Minibinder edits against a DUF971 domain-containing protein

The target was a DUF971 domain-containing protein from Alphaproteobacteria, possibly a single domain of it.

Target sequence: MSSTYQSFRIEWQGIRIEIRWAPNWTNSSKYPVAHLELISDGRVKLPVTETGYRSHFTSREAVEEHGGPVAFAIAWLDHEAQSETWQCHVDQGKQLSLF

Starting binder, 78 residues: MSLFEAFFFLFSLIFRRGSPSEEGLLLFHEVFEEFMKTQTGKPAEELTDEEWRTFEETFKEKFKKFEAEMDEYEEKNS

A model of the two together, with the target as the first chain:
């Protein structure tokens, strides 16, 4: 059965991520709502989620203005990755690998 | 009013006939998180794929009923 979701796979900062995109999740002309999901391989942490899954409702137009769901997701991840919290998480991962 | 009807009313105000504002999307995300926790007992990111798809099917079924009811109301009051 065909799905309302398109699926894309990317690699971001060495993490494999599945991006699921439903440009009209409600399947409604009166209430068109888009849905974006980011799911990390192995459910490892991302700047936008502690559990490796992130749901985001938005408009098709907003995502298309960014160049599509992949470009939107990368821009979102890049923006959130600037946080000190994320930088600390990356550094802690390096320290744990020394043991 | 049921929690589904209250949520759908907010949904219709935010998403009606176009792109929602950034403020509307932020409000929607906050309300959706609480709605999800109420319906499933946990936040969306803690759901399995199966739990999410089950919730999604229920949501869309009830949303279509809400949409039809709103169309009928608007027709009677036009």
């Amino acid at each position: 059965m065909s799905s309302t979701y398109q699926s894309f796979r990317i690699e971001w900062q060495g993490i494999r991520i599945e991006i699921r995109w439903a440009p009209n999740w409600t399947n409604s002309s009166k209430y068109p709502v888009a849905h974006l999901e980011l799911i990390s391989d192995g459910r490892v942490k991302l700047p936008v989620t502690e559990t490796g899954y992130r749901s985001h409702f938005t408009s098709r137009e907003a995502v298309e203005e960014h160049g599509g769901p992949v470009a939107f997701a990368i821009a979102w991840l890049d923006h959130e990755a600037q946080s000190e919290t994320w930088q600390c998480h990356v550094d802690q991962g390096k320290q744990l690998s020394l043991f | 009013m049921s929690l589904f009807e209250a949520f759908f009313f907010l949904f219709s105000l935010i998403f009606r006939r176009g792109s929602p504002s950034e403020e509307g999307l932020l409000l929607f995300h906050e309300v959706f998180e609480e709605f999800m926790k109420t319906q499933t007992g946990k936040p969306a990111e803690e759901l399995t794929d199966e739990e999410w798809r089950t919730f999604e099917e229920t949501f869309k079924e009830k949303f279509k009923k809400f949409e039809a009811e709103m169309d009928e109301y608007e027709e009677k009051n036009s």

The target site combined strand residues, including Arg20, His35, Tyr53 and Phe57, with loop residues, including Trp25, Thr26, Lys30, Tyr31 and Val33. The binder addressed it with three helices and the loops between them. All complexes were modelled, and all binding outcomes were predicted from them rather than measured. Each mutant was compared with the parent sequence, meaning the best design up to that point.

1. The E45H mutant was predicted to bind the target far better. Binder loop residue Glu45 had lain against target Thr51 and Tyr53, its backbone hydrogen bonding to Arg43 and Thr51. His45 instead formed a backbone-to-backbone hydrogen bond with target Glu50. Binder Leu47 and Thr48 picked up target Thr51, and binder Phe15 reached target Ser59. Removing a negative charge near Glu50 may have let the loop settle more favorably. E45H was carried forward.

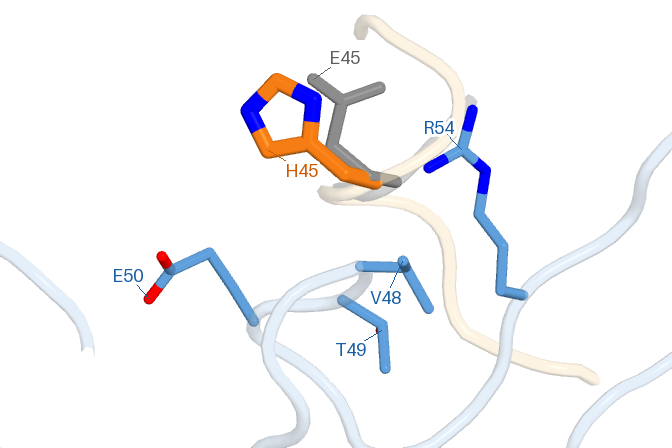
E45H near target Val48, Thr49, Glu50 and Arg54, with the old binder laid onto the new pose, the old side chain gray, the new one orange and target residues blue. Only one of the repeated predictions is pictured each time, with dashes for its possible hydrogen bonds; only those that persist from model to model count as bonds in the text.

2. The predicted binding call for F28M was a loss. In binder helix 2, Phe28 had rested on target Phe57, whereas Met28 lay against Thr58. Binder His29 also lost its hydrogen bond to the target Phe57 backbone. The flexible methionine probably covered that aromatic ring less well. The parent sequence was kept.

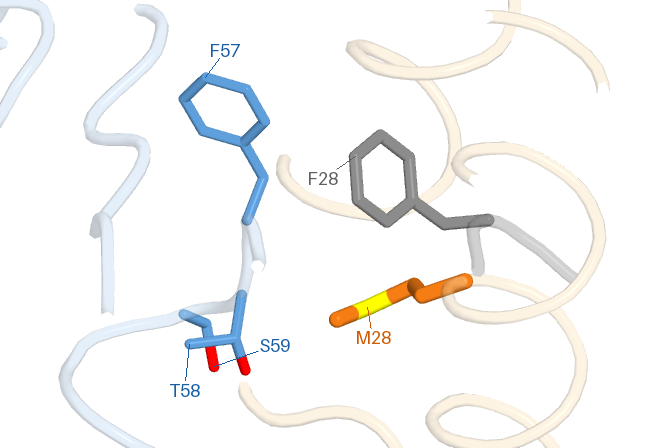
F28M beside target Phe57, Thr58 and Ser59, with the old binder laid onto the new pose.

3. L25I reduced predicted binding relative to the parent sequence. Leu25, in binder helix 2, had only grazed target Thr58, Ser59 and Ala62, and Ile25 made no lasting contact. Branching closer to the backbone may have cost what little reach the side chain had. The edit was dropped.

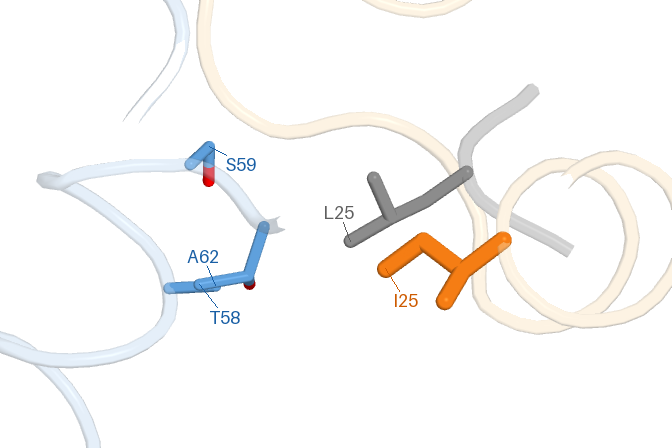
L25I with target Thr58, Ser59 and Ala62.

4. The F59V mutant was predicted to bind far worse. Phe59, in binder helix 3, had bridged target Trp25 and Phe57, but Val59 reached only Trp25. Binder His45 lost its backbone bond to target Glu50, and binder Glu56 came close to the like-charged target Glu37. Valine was probably too small to fill the space between the aromatic rings, and it was not kept.

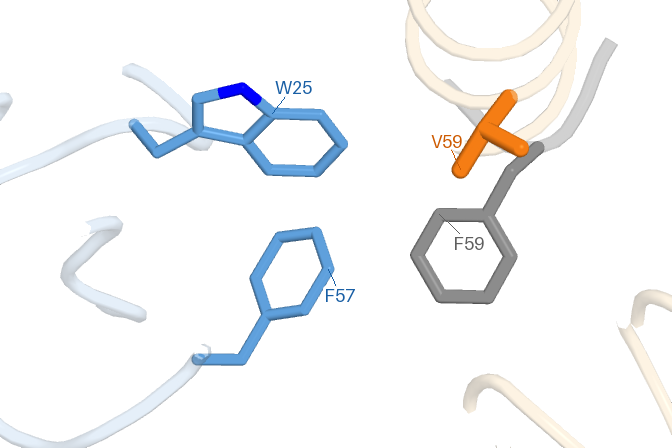
F59V with target Trp25 and Phe57.

5. For E57K, the predicted call was no change. Neither Glu57 nor Lys57, in binder helix 3, held a contact with the target, which likely explained why reversing the charge mattered so little. The parent sequence stood.

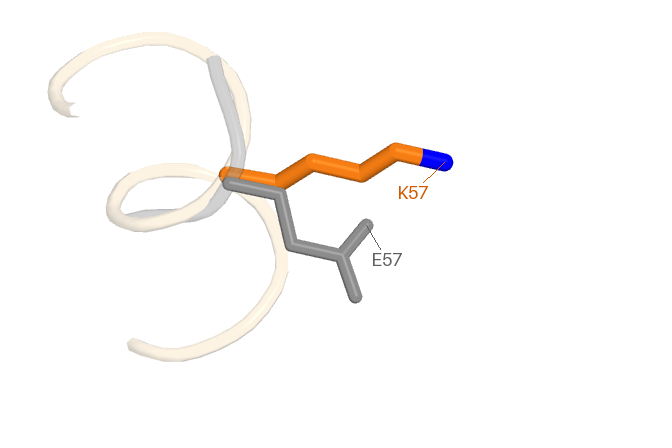
E57K, with no target residue close enough to be drawn.

6. Together, L25W, H29N and F63L improved predicted binding. Where binder Leu25 had scarcely reached the target, the broad indole of Trp25 covered target Val33, Phe57, Thr58 and Ser59. Binder Asn29 kept the hydrogen bond that His29 had made to the target Phe57 backbone, and leaned on Phe57 instead of His56. In helix 3, Leu63 touched target Thr26 and Tyr31, as Phe63 had. The pose shifted, bringing binder Phe11 and Phe15 onto target Tyr31. Added burial was a plausible cause, but no edit could be credited alone. All three were carried forward.

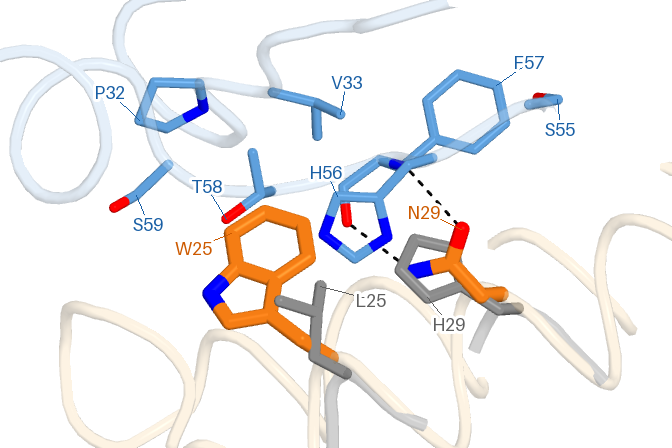
L25W and H29N near target Val33, His56, Phe57, Thr58 and Ser59, with the old binder laid onto the new pose.

7. The F28A mutant was expected to bind worse. Binder Phe28 had covered target Val33 and Phe57, and Ala28 reached neither. A methyl group presumably left this hydrophobic patch underfilled. Phe28 was retained.

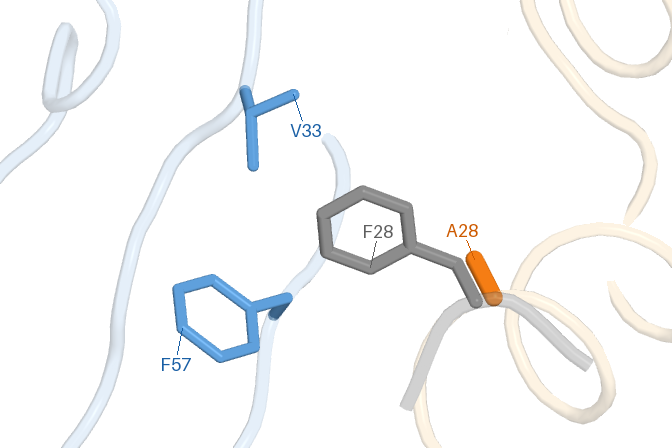
F28A with target Val33 and Phe57.

8. The predicted call for F28Y, L63V and D71N together was a large loss. Binder Tyr28 kept the phenylalanine's contacts with target Val33 and Phe57, though it brought a hydroxyl to a nonpolar patch. Binder Val63 held target Thr26 but lost Tyr31, as did binder Ser12. In helix 3, Asn71 replaced the Asp71 salt bridge to target Lys30 with a neutral hydrogen bond. Any of these could have contributed, and none was kept.

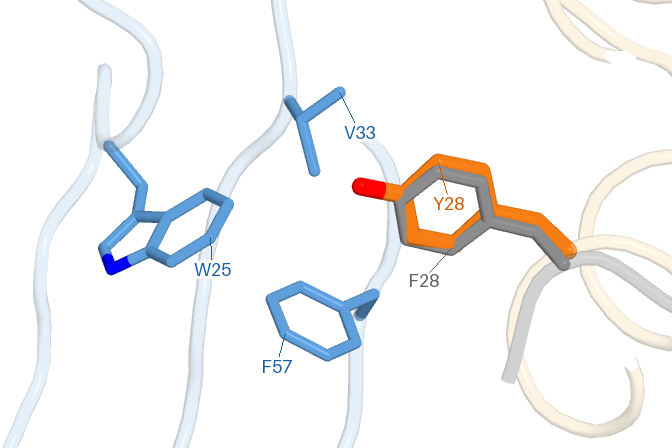
F28Y with target Trp25, Val33 and Phe57.

9. L63Q did essentially nothing to predicted binding. Binder Leu63 had sat against target Thr26 and Tyr31. Gln63 gave up Tyr31 but stayed on Thr26 and hydrogen bonded to its backbone, so the polar gain may have offset the lost packing. Leu63 stayed in the parent sequence.

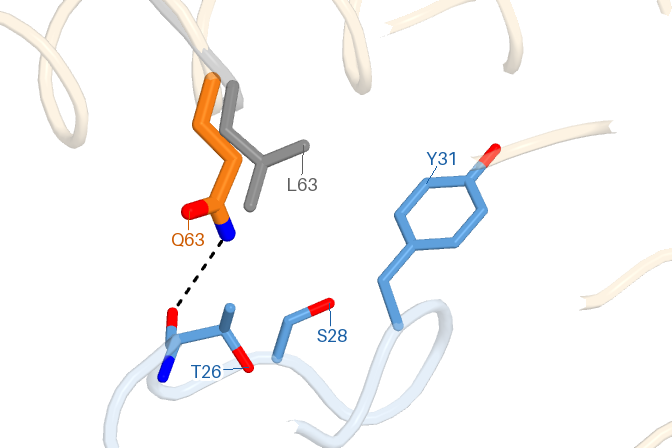
L63Q with target Thr26, Ser28 and Tyr31.

10. The F11L mutant was predicted to bind better. In binder helix 1, Phe11 had touched target Tyr31 and Val33, while Leu11 touched only Tyr31. Elsewhere, binder Trp52 gained packing against target Trp25. The smaller side chain may have let the helices seat better, although its own contacts did not explain the gain. F11L was carried forward.

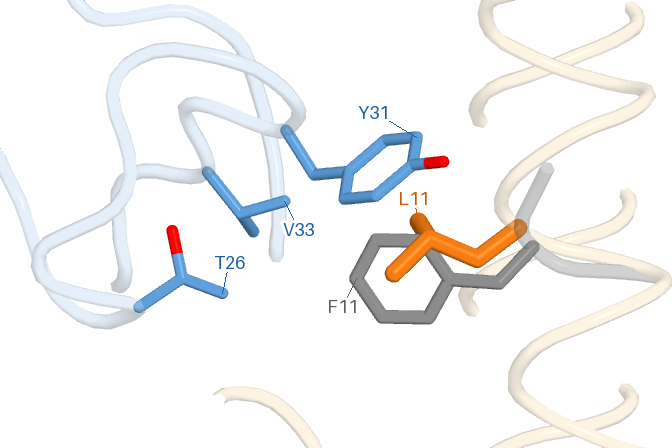
F11L with target Thr26, Tyr31 and Val33.

11. The combination of D49H, F59Y and L63F, all in binder helix 3, was computed as a large loss. His49 only brushed target Arg20, with which Asp49 had formed a salt bridge. Tyr59 stayed on target Trp25, like Phe59, and Phe63 added target Ser28 to the leucine's Thr26 and Tyr31 contacts. Binder Trp52 lost its hold on target Tyr5 and Trp25. The missing charge pair and the added bulk were both plausible causes, but could not be separated. The parent sequence was kept.

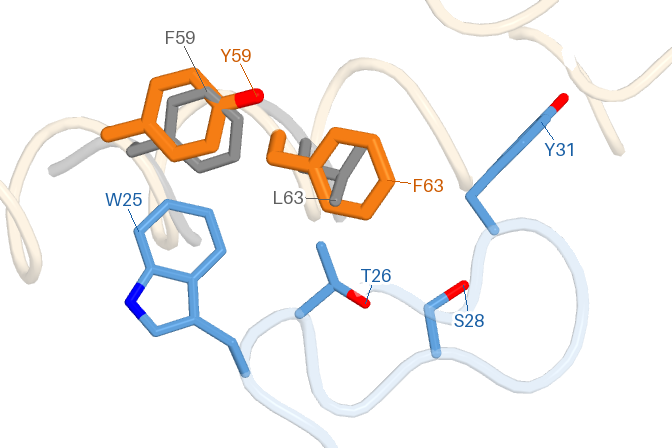
L63F and F59Y with target Trp25, Thr26, Ser28 and Tyr31.

12. L63Y sharply reduced predicted binding. Unlike Leu63, binder Tyr63 hydrogen bonded to target Ser28, and it kept Tyr31 while leaving Thr26. Binder Phe66 came off target Tyr31, and binder Trp52 lost target Tyr5 and Trp25. In this pose, the larger ring seemed to disturb helix 3 more than its hydrogen bond could repay. The edit was dropped.

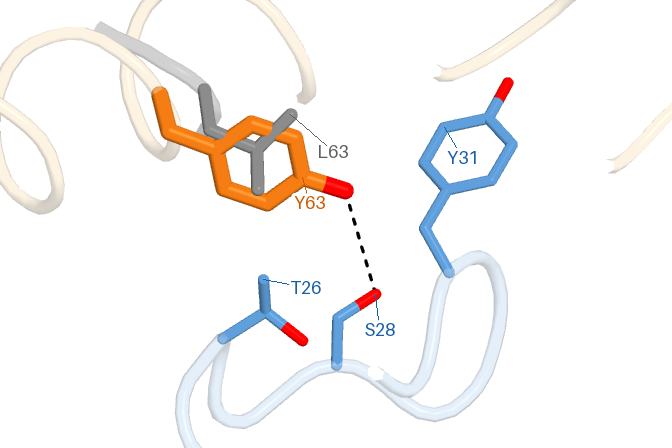
L63Y with target Thr26, Ser28 and Tyr31.

13. The mutant carrying L11I, N29Y and D71E was predicted to bind far worse. Binder Ile11 met target Tyr31 as Leu11 had. Binder Tyr29 lay on target Ser55 and Phe57 but lacked the Asn29 hydrogen bond to the Phe57 backbone. Binder Glu71, though still acidic, did not keep the Asp71 salt bridge to target Lys30. The lost polar pairings were likely contributors, though neither was tested alone. None of the edits was kept.

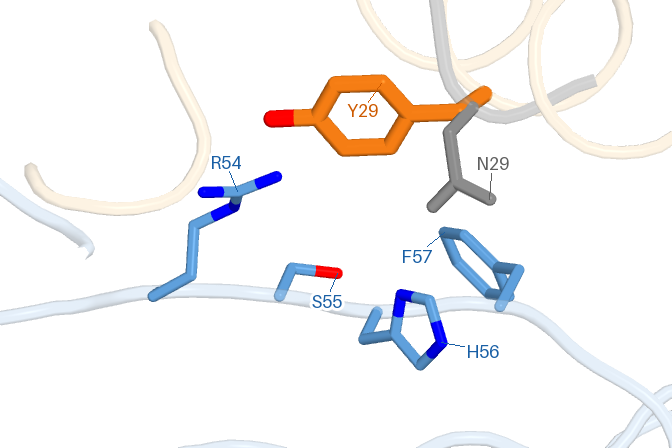
N29Y with target Arg54, Ser55, His56 and Phe57.

14. The predicted call for F28L was no change. Binder Leu28 kept target Val33 but lost Phe57, and binder Glu74 lost its salt bridge to target Lys30. A ring thus seemed unnecessary here if enough hydrophobic bulk remained. Methionine had fared worse, but before binder Trp25 was present to share this patch. Phe28 was retained.

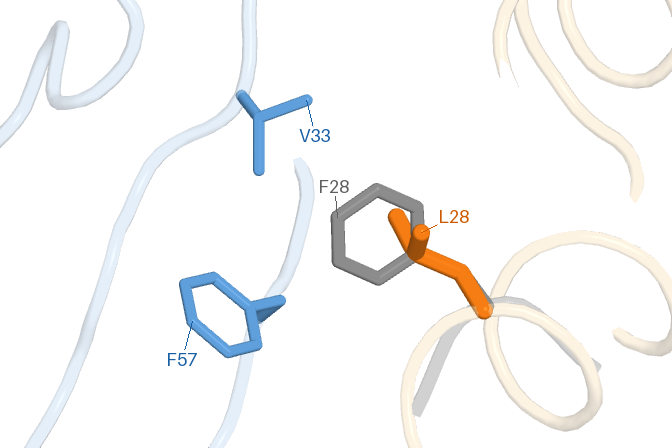
F28L with target Val33 and Phe57.

15. F66Y left predicted binding essentially unchanged. Phe66, in binder helix 3, had rested against target Tyr31, and Tyr66 made only glancing contact with it. This contact was probably peripheral, with several other binder residues also covering Tyr31. The parent sequence stood.

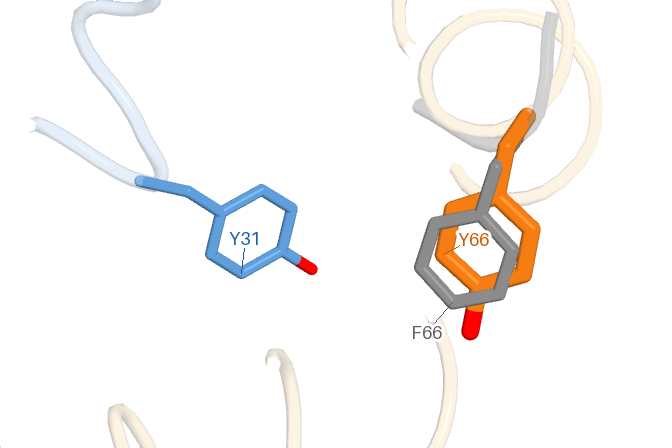
F66Y with target Tyr31.

16. The E56K mutant was expected to bind about as well. Glu56, in binder helix 3, had hydrogen bonded to target Trp25 and lain along it. Lys56 kept the packing and bonded to target Tyr5 instead, while binder Trp52 lost both target residues. The charge at this position appeared to matter little. Glu56 was retained.

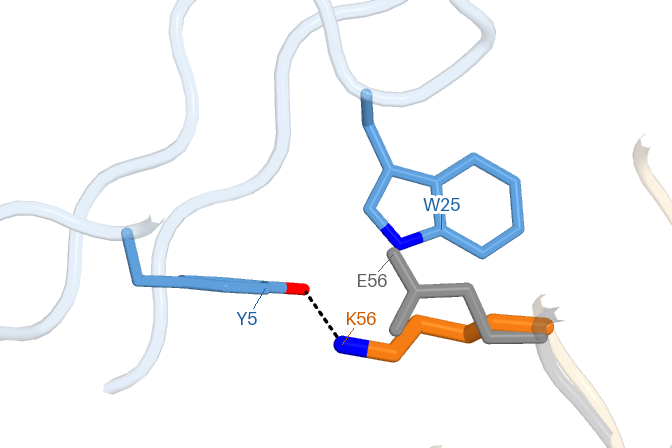
E56K with target Tyr5 and Trp25.

17. The predicted call for L63V alone was a loss. Binder Val63 gave up the leucine's contacts with target Thr26 and Tyr31 and just grazed Ser28. Binder Trp52 again lost target Tyr5 and Trp25, though that had been tolerated with E56K. Valine was probably too short for a space that leucine and glutamine could span. The edit was dropped.

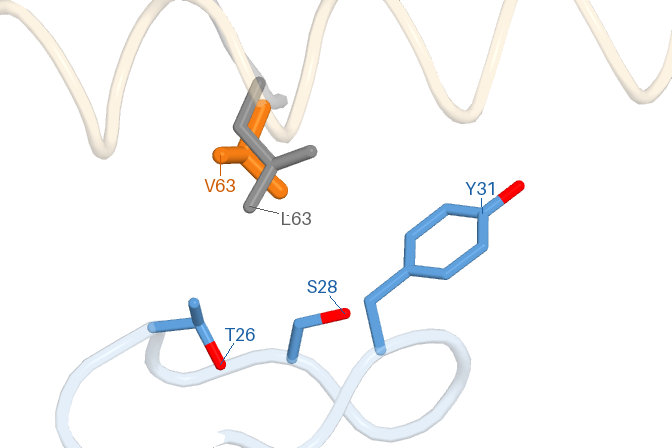
L63V with target Thr26, Ser28 and Tyr31.

18. E56D had essentially no effect on predicted binding. Binder Asp56 kept the hydrogen bond to target Trp25 but lost the glutamate's packing against it. Binder Lys60 now lay against that ring, perhaps compensating. The parent sequence was unchanged.

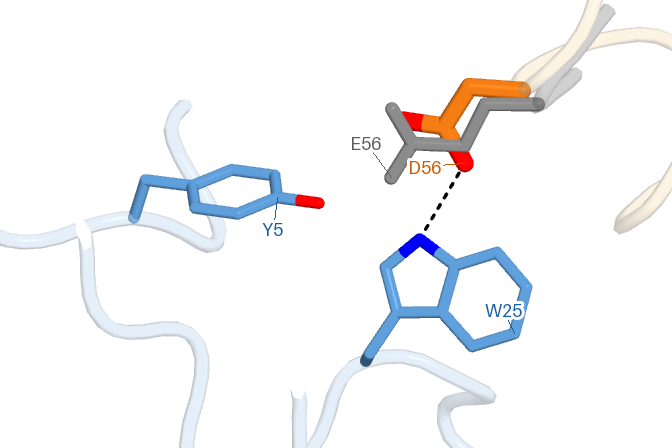
E56D with target Tyr5 and Trp25.

The best design was mutant 10, carrying F11L, L25W, H29N, E45H and F63L. It was predicted to bind far better than the starting binder, with a confidently modelled interface.

Final sequence: MSLFEAFFFLLSLIFRRGSPSEEGWLLFNEVFEEFMKTQTGKPAHELTDEEWRTFEETFKEKLKKFEAEMDEYEEKNS

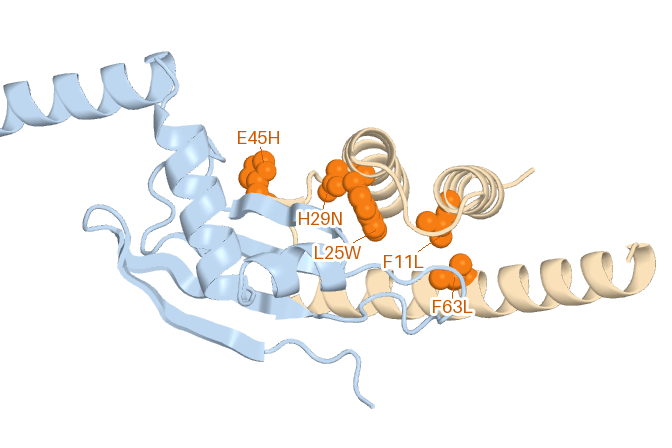
The whole final complex, with the target pale blue, the binder pale orange and side chains that differ from the start as orange spheres.

Overall, the predictions favored hydrophobic cover for target Trp25, Tyr31, Val33 and Phe57. On the binder, this meant phenylalanine or leucine at 28, phenylalanine at 59 and leucine at 11, supported by Phe15, Phe32 and Trp52, which were never varied. Tryptophan at 25 was favored as part of a combined change. Position 63, facing target Thr26 and Tyr31, suited a medium side chain, leucine or glutamine, and loop position 45 strongly preferred histidine to glutamate.

The favored design also paired binder Asn29 with the target Phe57 backbone, Asp49 with target Arg20, and Asp71 with target Lys30, although these positions were only edited alongside others. Binder positions 56, 57 and 66 tolerated the edits tried. The predictions argued against alanine or methionine at 28, isoleucine at 25, valine at 59 or 63, and tyrosine at 63, even though that tyrosine offered a new hydrogen bond.